Client: Which surface of the target does this nanobody cover?

Consultant: It covers a patch of helices and adjoining loops, where histidine, tryptophan, tyrosine and methionine side chains lie among charged residues. The target is a methylated-DNA-[protein]-cysteine S-methyltransferase DNA binding domain-containing protein from Streptococcaceae. All structures and binding changes here are computed predictions, not experimental observations.

Client: Here is the target: MVKEFEDLKPETQRILEEIKAVPYGQVSSYRDIALRAGLINGARQVARALHGLSESHHLPWWRIIRADGTIGMHGQGRLEQIRLLKLEGVEVTDRGKVKPKEK

And here is the starting nanobody: QLQLVESGGGLVQAGGSLRLSCTASGRIYAMGWFRQGPGKEREFVASIRWSDGNTYYADSVKGRFTISRDNAKNTLYLQMNSLKSEDTAVYYCAKIEIGGNPLFLYNDLVYDVWGKGTRVTVSS

Predicted structure:
Amino acid sequence: MVKEFEDLKPETQRILEEIKAVPYGQVSSYRDIALRAGLINGARQVARALHGLSESHHLPWWRIIRADGTIGMHGQGRLEQIRLLKLEGVEVTDRGKVKPKEK
Amino acid sequence: QLQLVESGGGLVQAGGSLRLSCTASGRIYAMGWFRQGPGKEREFVASIRWSDGNTYYADSVKGRFTISRDNAKNTLYLQMNSLKSEDTAVYYCAKIEIGGNPLFLYNDLVYDVWGKGTRVTVSS
């Protein structure tokens, strides 16, 4: 069942807003999104929001990485994240380290 | 409250086989296995989506491990064949209760409930 934005809990609304605010060709971390949404230690809440809402709310889920700068996904999810990041001009090393886009 | 109970761990010689089980209670969208070896970070092993039985494997275990489920018993299995010393780890069962984007089935952050783990030791 697809939930409308207005029916989401206030903290989930803030999480989605912060995810959507990550610009094309840039990345942010689960931790930083959580902090900007007003959540301490909220990285799991961000991941759960991406899992549950990324398709229905068209979230740029591939722009969200681990705080240490690496892709946090494995298998097919890792490959798809790398593919989408590369389409936006973001480089990812063989070890999964995401390089900041040069301005 | 224990919602996931793993069993089947033990000591096995390299080249051998072992089968892990995990009995769950409550709602299941997907279940999976993760492992943590000595001095290593926890890593994804395999997962299965409950509705259609689609399976997802880490490259390191493809062809050697088989994940399966028994819907009637709410039980997850991991058949581990051709075991190597690098498979030595504590194996954790985990589940996701509510569905979403299946690409996240590889991501440990989305798993809601975790077992206590069962130890697998592969000797040479």
């Amino acid at each position: 069942m697809v939930k409308e934005f207005e029916d989401l809990k206030p903290e989930t609304q803030r999480i989605l807003e912060e995810i959507k605010a990550v610009p094309y060709g840039q990345v942010s971390s689960y931790r930083d999104i959580a902090l900007r949404a007003g959540l301490i230690n909220g990285a799991r809440q961000v991941a759960r929001a991406l899992h549950g809402l990324s398709e229905s709310h068209h979230l740029p889920w591939w722009r969200i990485i681990r705080a240490d700068g690496t892709i946090g996904m494995h298998g097919q999810g890792r490959l798809e994240q790398i593919r989408l990041l590369k389409l936006e001009g973001v480089e990812v090393t063989d070890r999964g380290k995401v390089k900041p886009k040069e301005k | 409250q224990l919602q996931l109970v793993e069993s089947g761990g033990g000591l096995v010689q390299a080249g051998g086989s072992l089968r892990l089980s995990c009995t769950a209670s409550g709602r299941i969208y997907a279940m999976g296995w993760f492992r943590q070896g000595p001095g290593k970070e926890r890593e994804f092993v395999a997962s299965i989506r409950w509705s259609d039985g689609n399976t997802y494997y880490a490259d390191s275990v493809k062809g050697r491990f088989t994940i399966s489920r028994d819907n009637a018993k709410n039980t997850l299995y991991l058949q581990m064949n051709s075991l190597k010393s690098e498979d030595t780890a504590v194996y954790y069962c985990a589940k996701i209760e509510i569905g979403g984007n299946p690409l996240f089935l590889y991501n440990d952050l989305v798993y809601d409930v975790w077992g206590k783990g069962t130890r697998v030791t592969v000797s040479s």

Consultant: Numbering runs sequentially along each chain, not by an antibody scheme. Every mutation is in the binder and is made on the working design, meaning the best so far.

Client: What about N to L at position 101 with F to L at position 104?

Consultant: N101 lies against target H51 and E55, hydrogen-bonds to S54, and shares a backbone-to-backbone hydrogen bond with H51. F104 nestles among target L50, H51, W61 and M73. The mutant scores below the start and has no reliable placement on the target. Either mutation could be responsible.

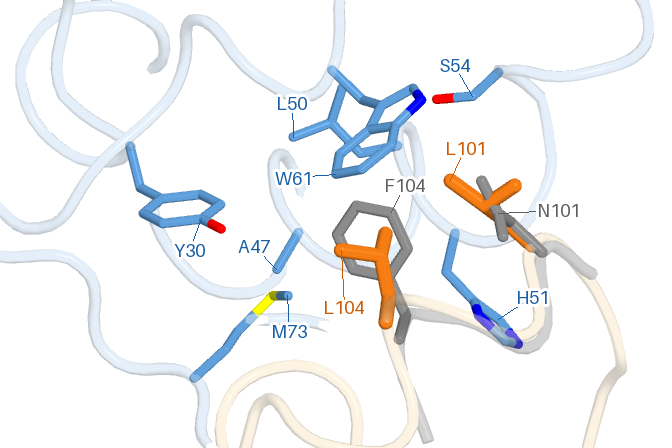
Binder N101 and F104 each become L near target H51, S54 and W61, with old side chains gray, new ones orange and target residues blue. These views use one predicted model apiece and draw its polar contacts as dashes; only those that persist from model to model count as bonds in the text.

Client: And I to N at position 96 with N to F at position 101?

Consultant: I96 only grazes target H51, while N101 bonds to H51 and S54. This pair also scores below the start, with an uncertain binding geometry. Phenylalanine lacks asparagine's hydrogen-bonding amide, which may matter, though position 96 could contribute.

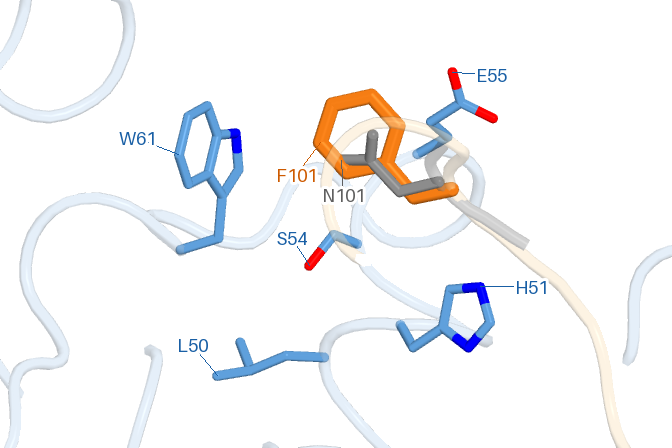
Binder N101 becomes F near target H51, S54 and E55.

Client: What does F to I at position 104 do alone?

Consultant: It replaces the ring lying against target L50, H51, W61 and M73, and scores about level with the start, which stays the working design. I104 keeps those neighbours and adds a backbone hydrogen bond to H51, while binder Y56 gains a bond to target Q76. This hydrophobic patch apparently can accept a nonaromatic side chain of suitable shape.

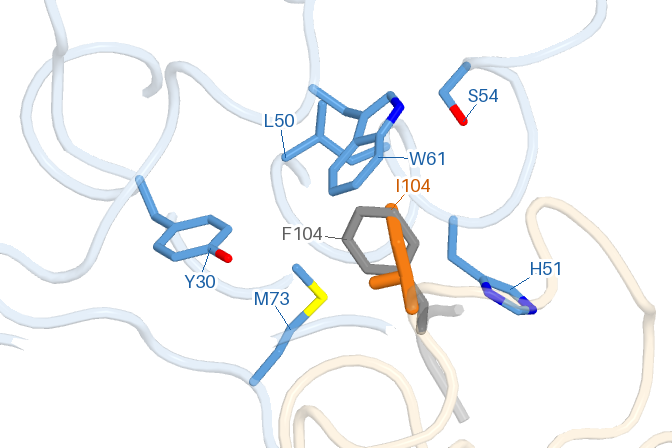
Binder F104 becomes I near target L50, H51, W61 and M73.

Client: How about N to Y at position 101 with Y to L at position 106?

Consultant: N101 bonds to target H51 and S54; Y106 rests on target H74 and G75 and bonds to the Q76 backbone. The result scores below the start and cannot be placed confidently. Losing either the amide or the tyrosine hydroxyl could cost a hydrogen bond.

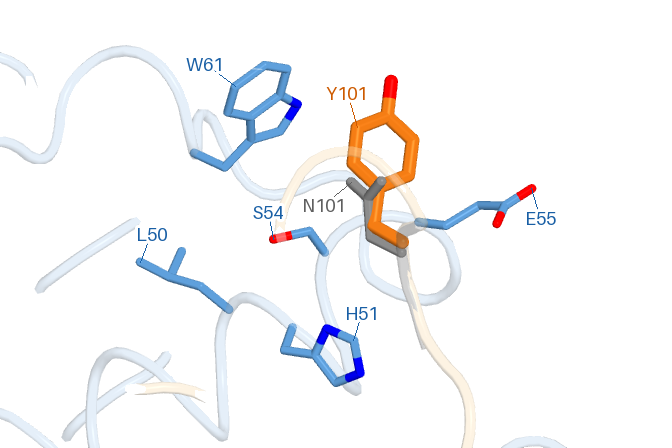
Binder N101 becomes Y near target H51, S54 and E55.

Client: What about just N to S at position 101?

Consultant: Replacing the asparagine beside target H51, S54 and E55 scores below the start, and no dependable pose emerges. This isolates position 101 and suggests that polarity is not enough: serine may be too short to make the same contacts.

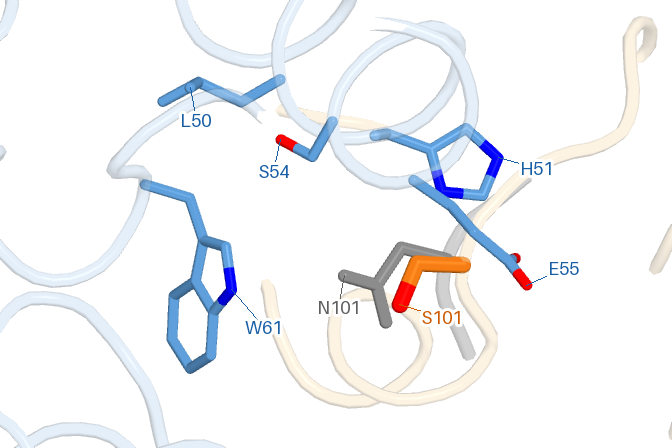
Binder N101 becomes S near target H51, S54 and E55.

Client: And N to H at position 101 with L to Q at position 103?

Consultant: N101 bonds to target H51 and S54, and L103 sits against target W61, Q76, G77 and E80. The mutant scores below the start, its placement unresolved. Histidine may bond at a different angle, or polar glutamine may suit the tryptophan poorly.

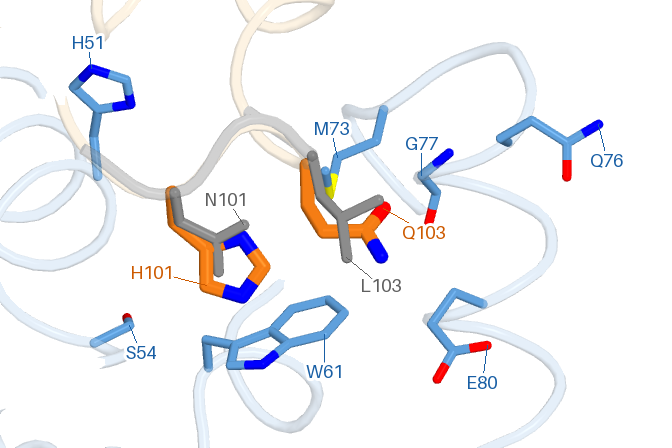
Binder N101 becomes H and L103 becomes Q near target H51, S54, W61 and E80.

Client: Suppose A to S at position 30 accompanies N to S at position 101?

Consultant: Binder A30 has no consistent target contact, whereas N101 meets target H51, S54 and E55. This scores below the start, again without a trustworthy pose. S101 alone behaves similarly, so S30 offers no evident rescue.

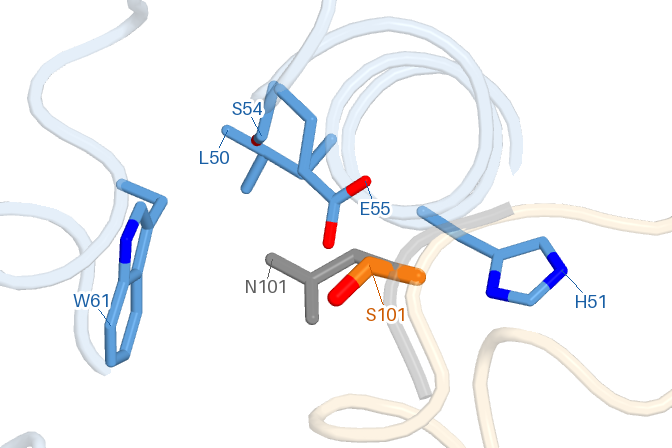
Binder N101 becomes S beside target L50, H51, S54, E55 and W61.

Client: What happens with G to S at position 99?

Consultant: G99 brushes target H51 and G52. The mutant scores above the start and becomes the working design. S99 touches the same residues just as lightly; binder Y29 gains contact with H51, and binder G100 loses its backbone bond to it. Serine might restrict the loop's flexibility, but the contacts do not clearly explain the gain.

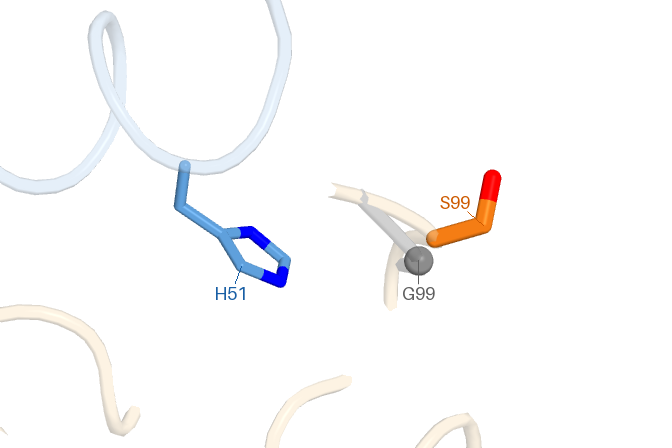
Binder G99 becomes S near target H51.

Client: On that background, what about N to L at position 101?

Consultant: N101 still engages target H51, S54 and E55. Leucine scores below the working design. It keeps the backbone bond to H51 and reaches target W61, but loses S54 and E55. Binder L103 also loses target Q76, and binder N107 its bond to target Y30. Hydrophobic contact seems a poor substitute for the amide's bonding.

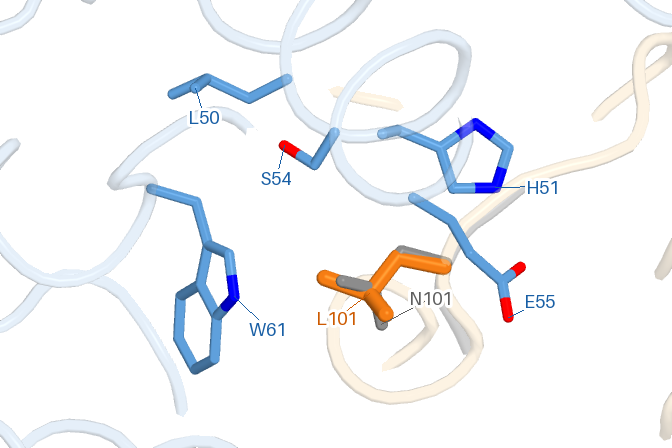
Binder N101 becomes L near target H51, S54 and W61.

Client: And S to G at position 99 with N to F at position 107?

Consultant: S99 skims target H51 and G52, and N107 hydrogen-bonds to target Y30. The pair scores about even with the working design and is not kept. F107 contacts target Y30, A47, G72 and M73, and binder G100 regains its H51 bond. The broader packing may offset giving up S99.

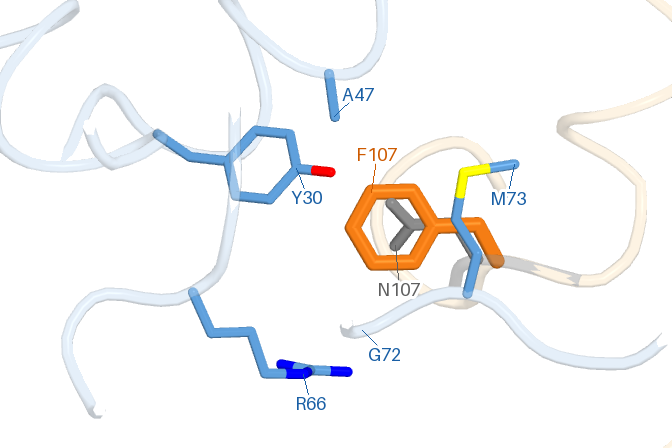
Binder N107 becomes F near target Y30, A47, G72 and M73.

Client: What about S to G at position 99 with N to L at position 107?

Consultant: Again, S99 lightly meets target H51 and G52, and N107 bonds to target Y30. This mutant scores above the working design and replaces it. L107 fits against target Y30, G72 and M73. With glycine restored, L107 is the only difference from the start, so it earns the credit. Covering that aromatic ring and methionine is probably worth more than the original hydrogen bond, and leucine may fit the space better than the bulkier phenylalanine.

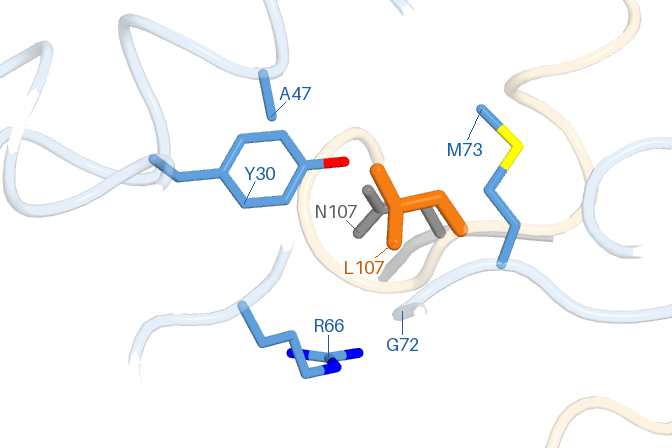
Binder N107 becomes L near target Y30, G72 and M73.

Client: How does N to I at position 54 fare?

Consultant: Binder N54 makes no lasting contact with the target. The mutant scores roughly level, so the working design stands. I54 makes none either, which probably explains the indifference.

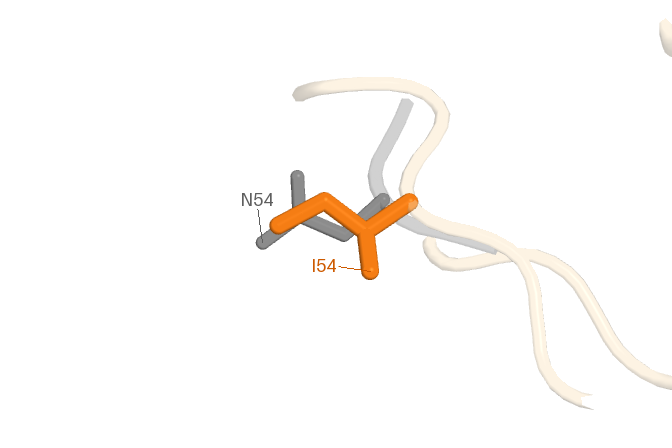
Binder N54 becomes I, with no target residue close enough to draw.

Client: What about F to L at position 104 with L to P at position 107?

Consultant: F104 sits among target L50, H51, W61 and M73, and L107 covers target Y30, G72 and M73. The mutant scores far below the working design. L104 keeps the ring's neighbours and adds a backbone bond to H51, but P107 retains only G72, and binder Y106 loses its packing against target Q76. Proline probably uncovers the hydrophobic patch and may distort the loop, since its ring constrains the backbone. Still, L104 could share the blame.

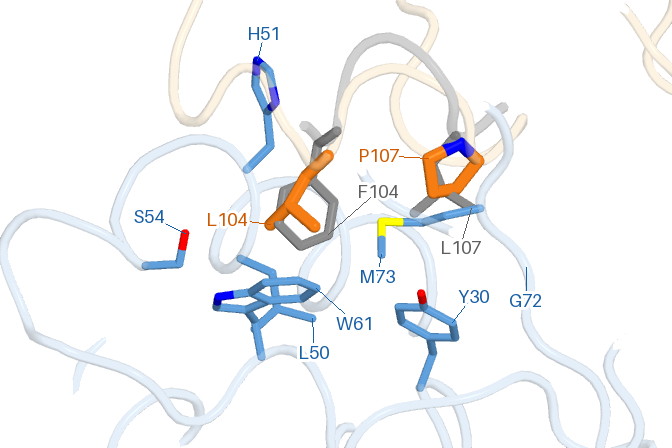
Binder F104 becomes L and L107 becomes P near target Y30, H51, W61, G72 and M73.

Client: And Y to S at position 29 with D to I at position 108?

Consultant: Y29 grazes target H51, and D108 forms a salt bridge with target R66. Together the mutations score about the same as the working design and are left behind. S29 has no persistent contact and I108 just reaches target R44. Binder E41 now pairs with R66, possibly compensating for the lost bridge.

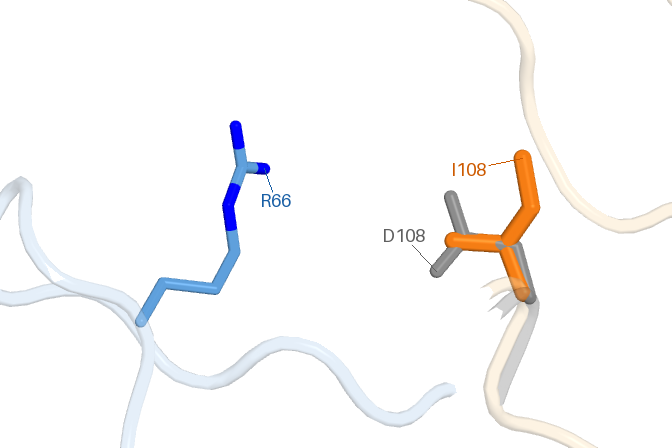
Binder D108 becomes I near target R66.

Client: How about F to L at position 104 with Y to F at position 111?

Consultant: F104 lies against target L50, H51, W61 and M73, while Y111 bonds through its backbone to target R44. This pair scores far below the working design. Both new residues keep those contacts, but binder G100 loses its bond to target H51, binder Y106 its packing against target Q76, and binder L107 its contact with target Y30. Binder Y56 gains a hold on target G75. Leucine at 104 may shift the loop in a way isoleucine does not. Every mutant carrying it has fallen, though none has it alone.

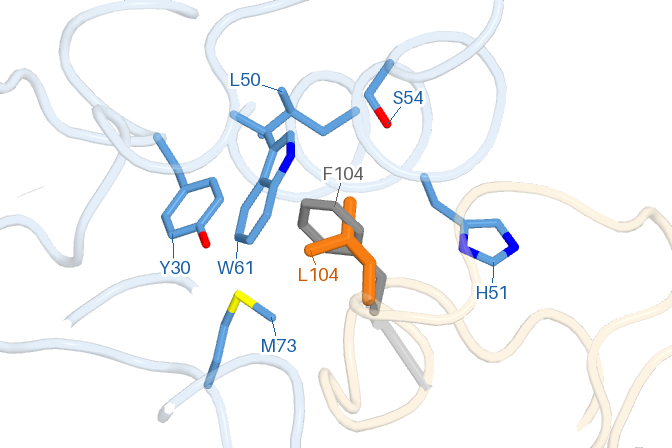
Binder F104 becomes L near target L50, H51, W61 and M73.

Client: What happens with I to N at position 98 and N to V at position 101?

Consultant: I98 brushes target H51; N101 bonds to target H51 and S54 and leans on E55. The result scores below the working design. N98 is just as peripheral, V101 keeps only the backbone bond to H51, and binder G100 loses its own. Valine's side chain cannot hydrogen-bond to S54, a likely cost, though N98 may contribute.

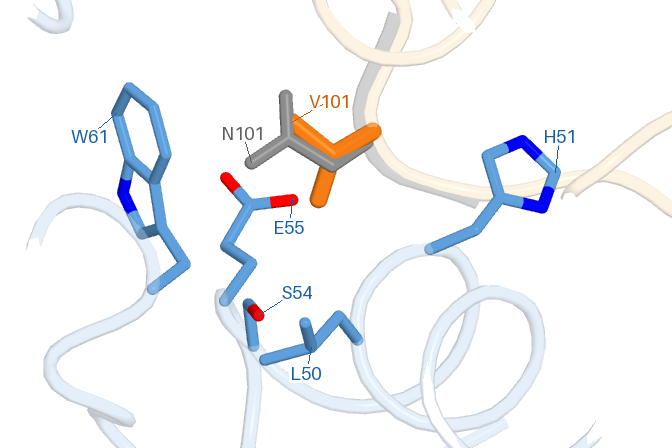
Binder N101 becomes V near target H51, S54 and E55.

Client: And I to T at position 98 with N to I at position 101?

Consultant: As before, I98 skims target H51, and N101 engages target H51, S54 and E55. This too scores below the working design. T98 still grazes H51, and binder Y29 gains contact there. I101 keeps the backbone bond and touches S54 without bonding to it. Filling the space seems insufficient without the amide, although the effect of T98 cannot be separated.

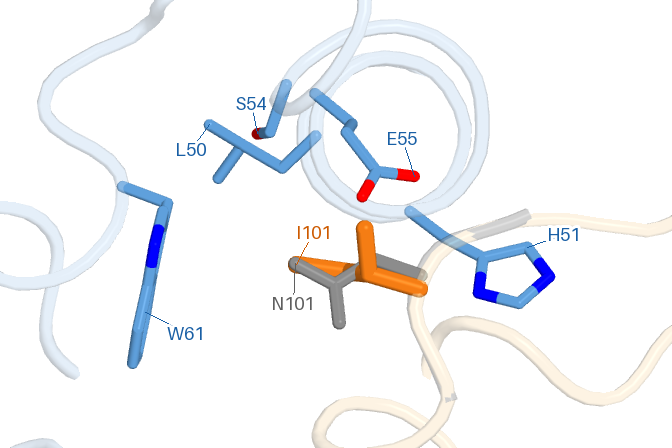
Binder N101 becomes I near target H51, S54 and E55.

Client: What about A to V at position 30 with I to R at position 98?

Consultant: Binder A30 has no regular contact with the target, and I98 only just reaches target H51. The mutant scores above the working design and takes its place. V30 still makes no lasting contact, and R98 meets H51 just as faintly, so the contacts do not explain the gain. An indirect effect on loop shape is possible, but neither mutation can be credited alone.

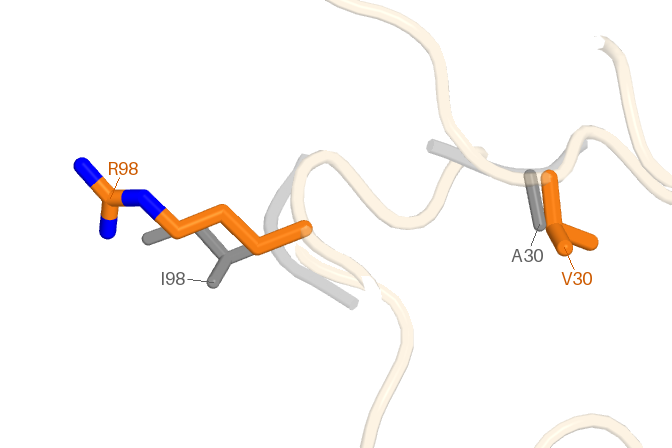
Binder A30 becomes V and I98 becomes R, with no target residue close enough to draw.

Client: How about G to S at position 100 with L to V at position 109?

Consultant: G100 lightly touches target H51, G52 and E55, and L109 rests against target Y30 and A47. The pair scores far below the working design and has no reliable placement. Serine may crowd a turn that needs glycine, or the shorter valine may fail to reach the target; either could account for the drop.

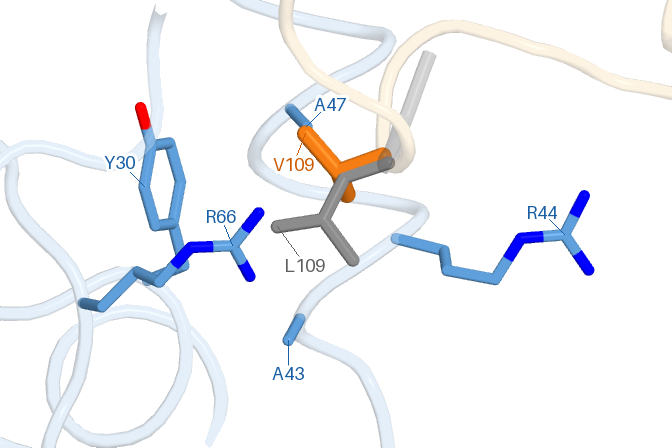
Binder L109 becomes V near target Y30, R44 and A47, with the mutant laid onto the earlier design's pose.

Client: Which design is best overall?

Consultant: It is the one with A to V at position 30, I to R at position 98 and N to L at position 107. It scores far above the start, and its interface is predicted with moderate confidence. Its sequence is: QLQLVESGGGLVQAGGSLRLSCTASGRIYVMGWFRQGPGKEREFVASIRWSDGNTYYADSVKGRFTISRDNAKNTLYLQMNSLKSEDTAVYYCAKIERGGNPLFLYLDLVYDVWGKGTRVTVSS

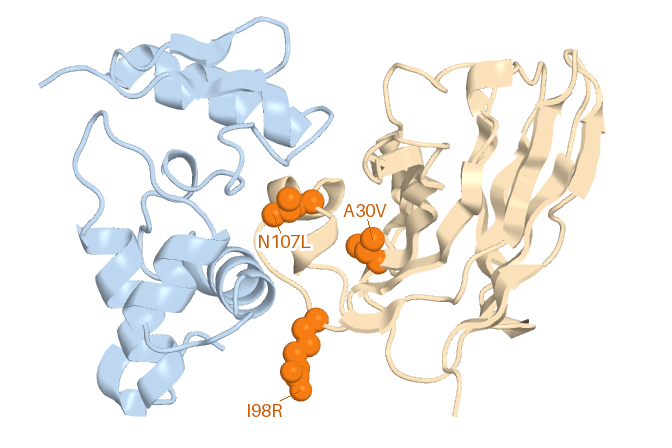
The final complex shows the target in pale blue and the binder in pale orange, with the changed side chains V30, R98 and L107 as orange spheres.

Client: So what does this target want from a binder?

Consultant: The predictions favor an interface carried by the nanobody's long loop. Position 101 prefers asparagine, bonding to target S54 beside H51. Position 104 suits phenylalanine against target L50, H51, W61 and M73, with isoleucine tolerated. At 107, leucine against target Y30 and G72 is favored over asparagine or phenylalanine. Binder L103, Y106, L109 and V110 add packing, and binder D108 and D112 pair with target R66 and R48, though none is tested alone and D108 looks replaceable. V30 and R98 are favored together, for unclear reasons.

The predictions argue against replacing N101, whether with a smaller, aromatic or aliphatic side chain. They also suggest avoiding leucine at 104, proline at 107, and serine at 100 with valine at 109, although those warnings rest on paired mutations.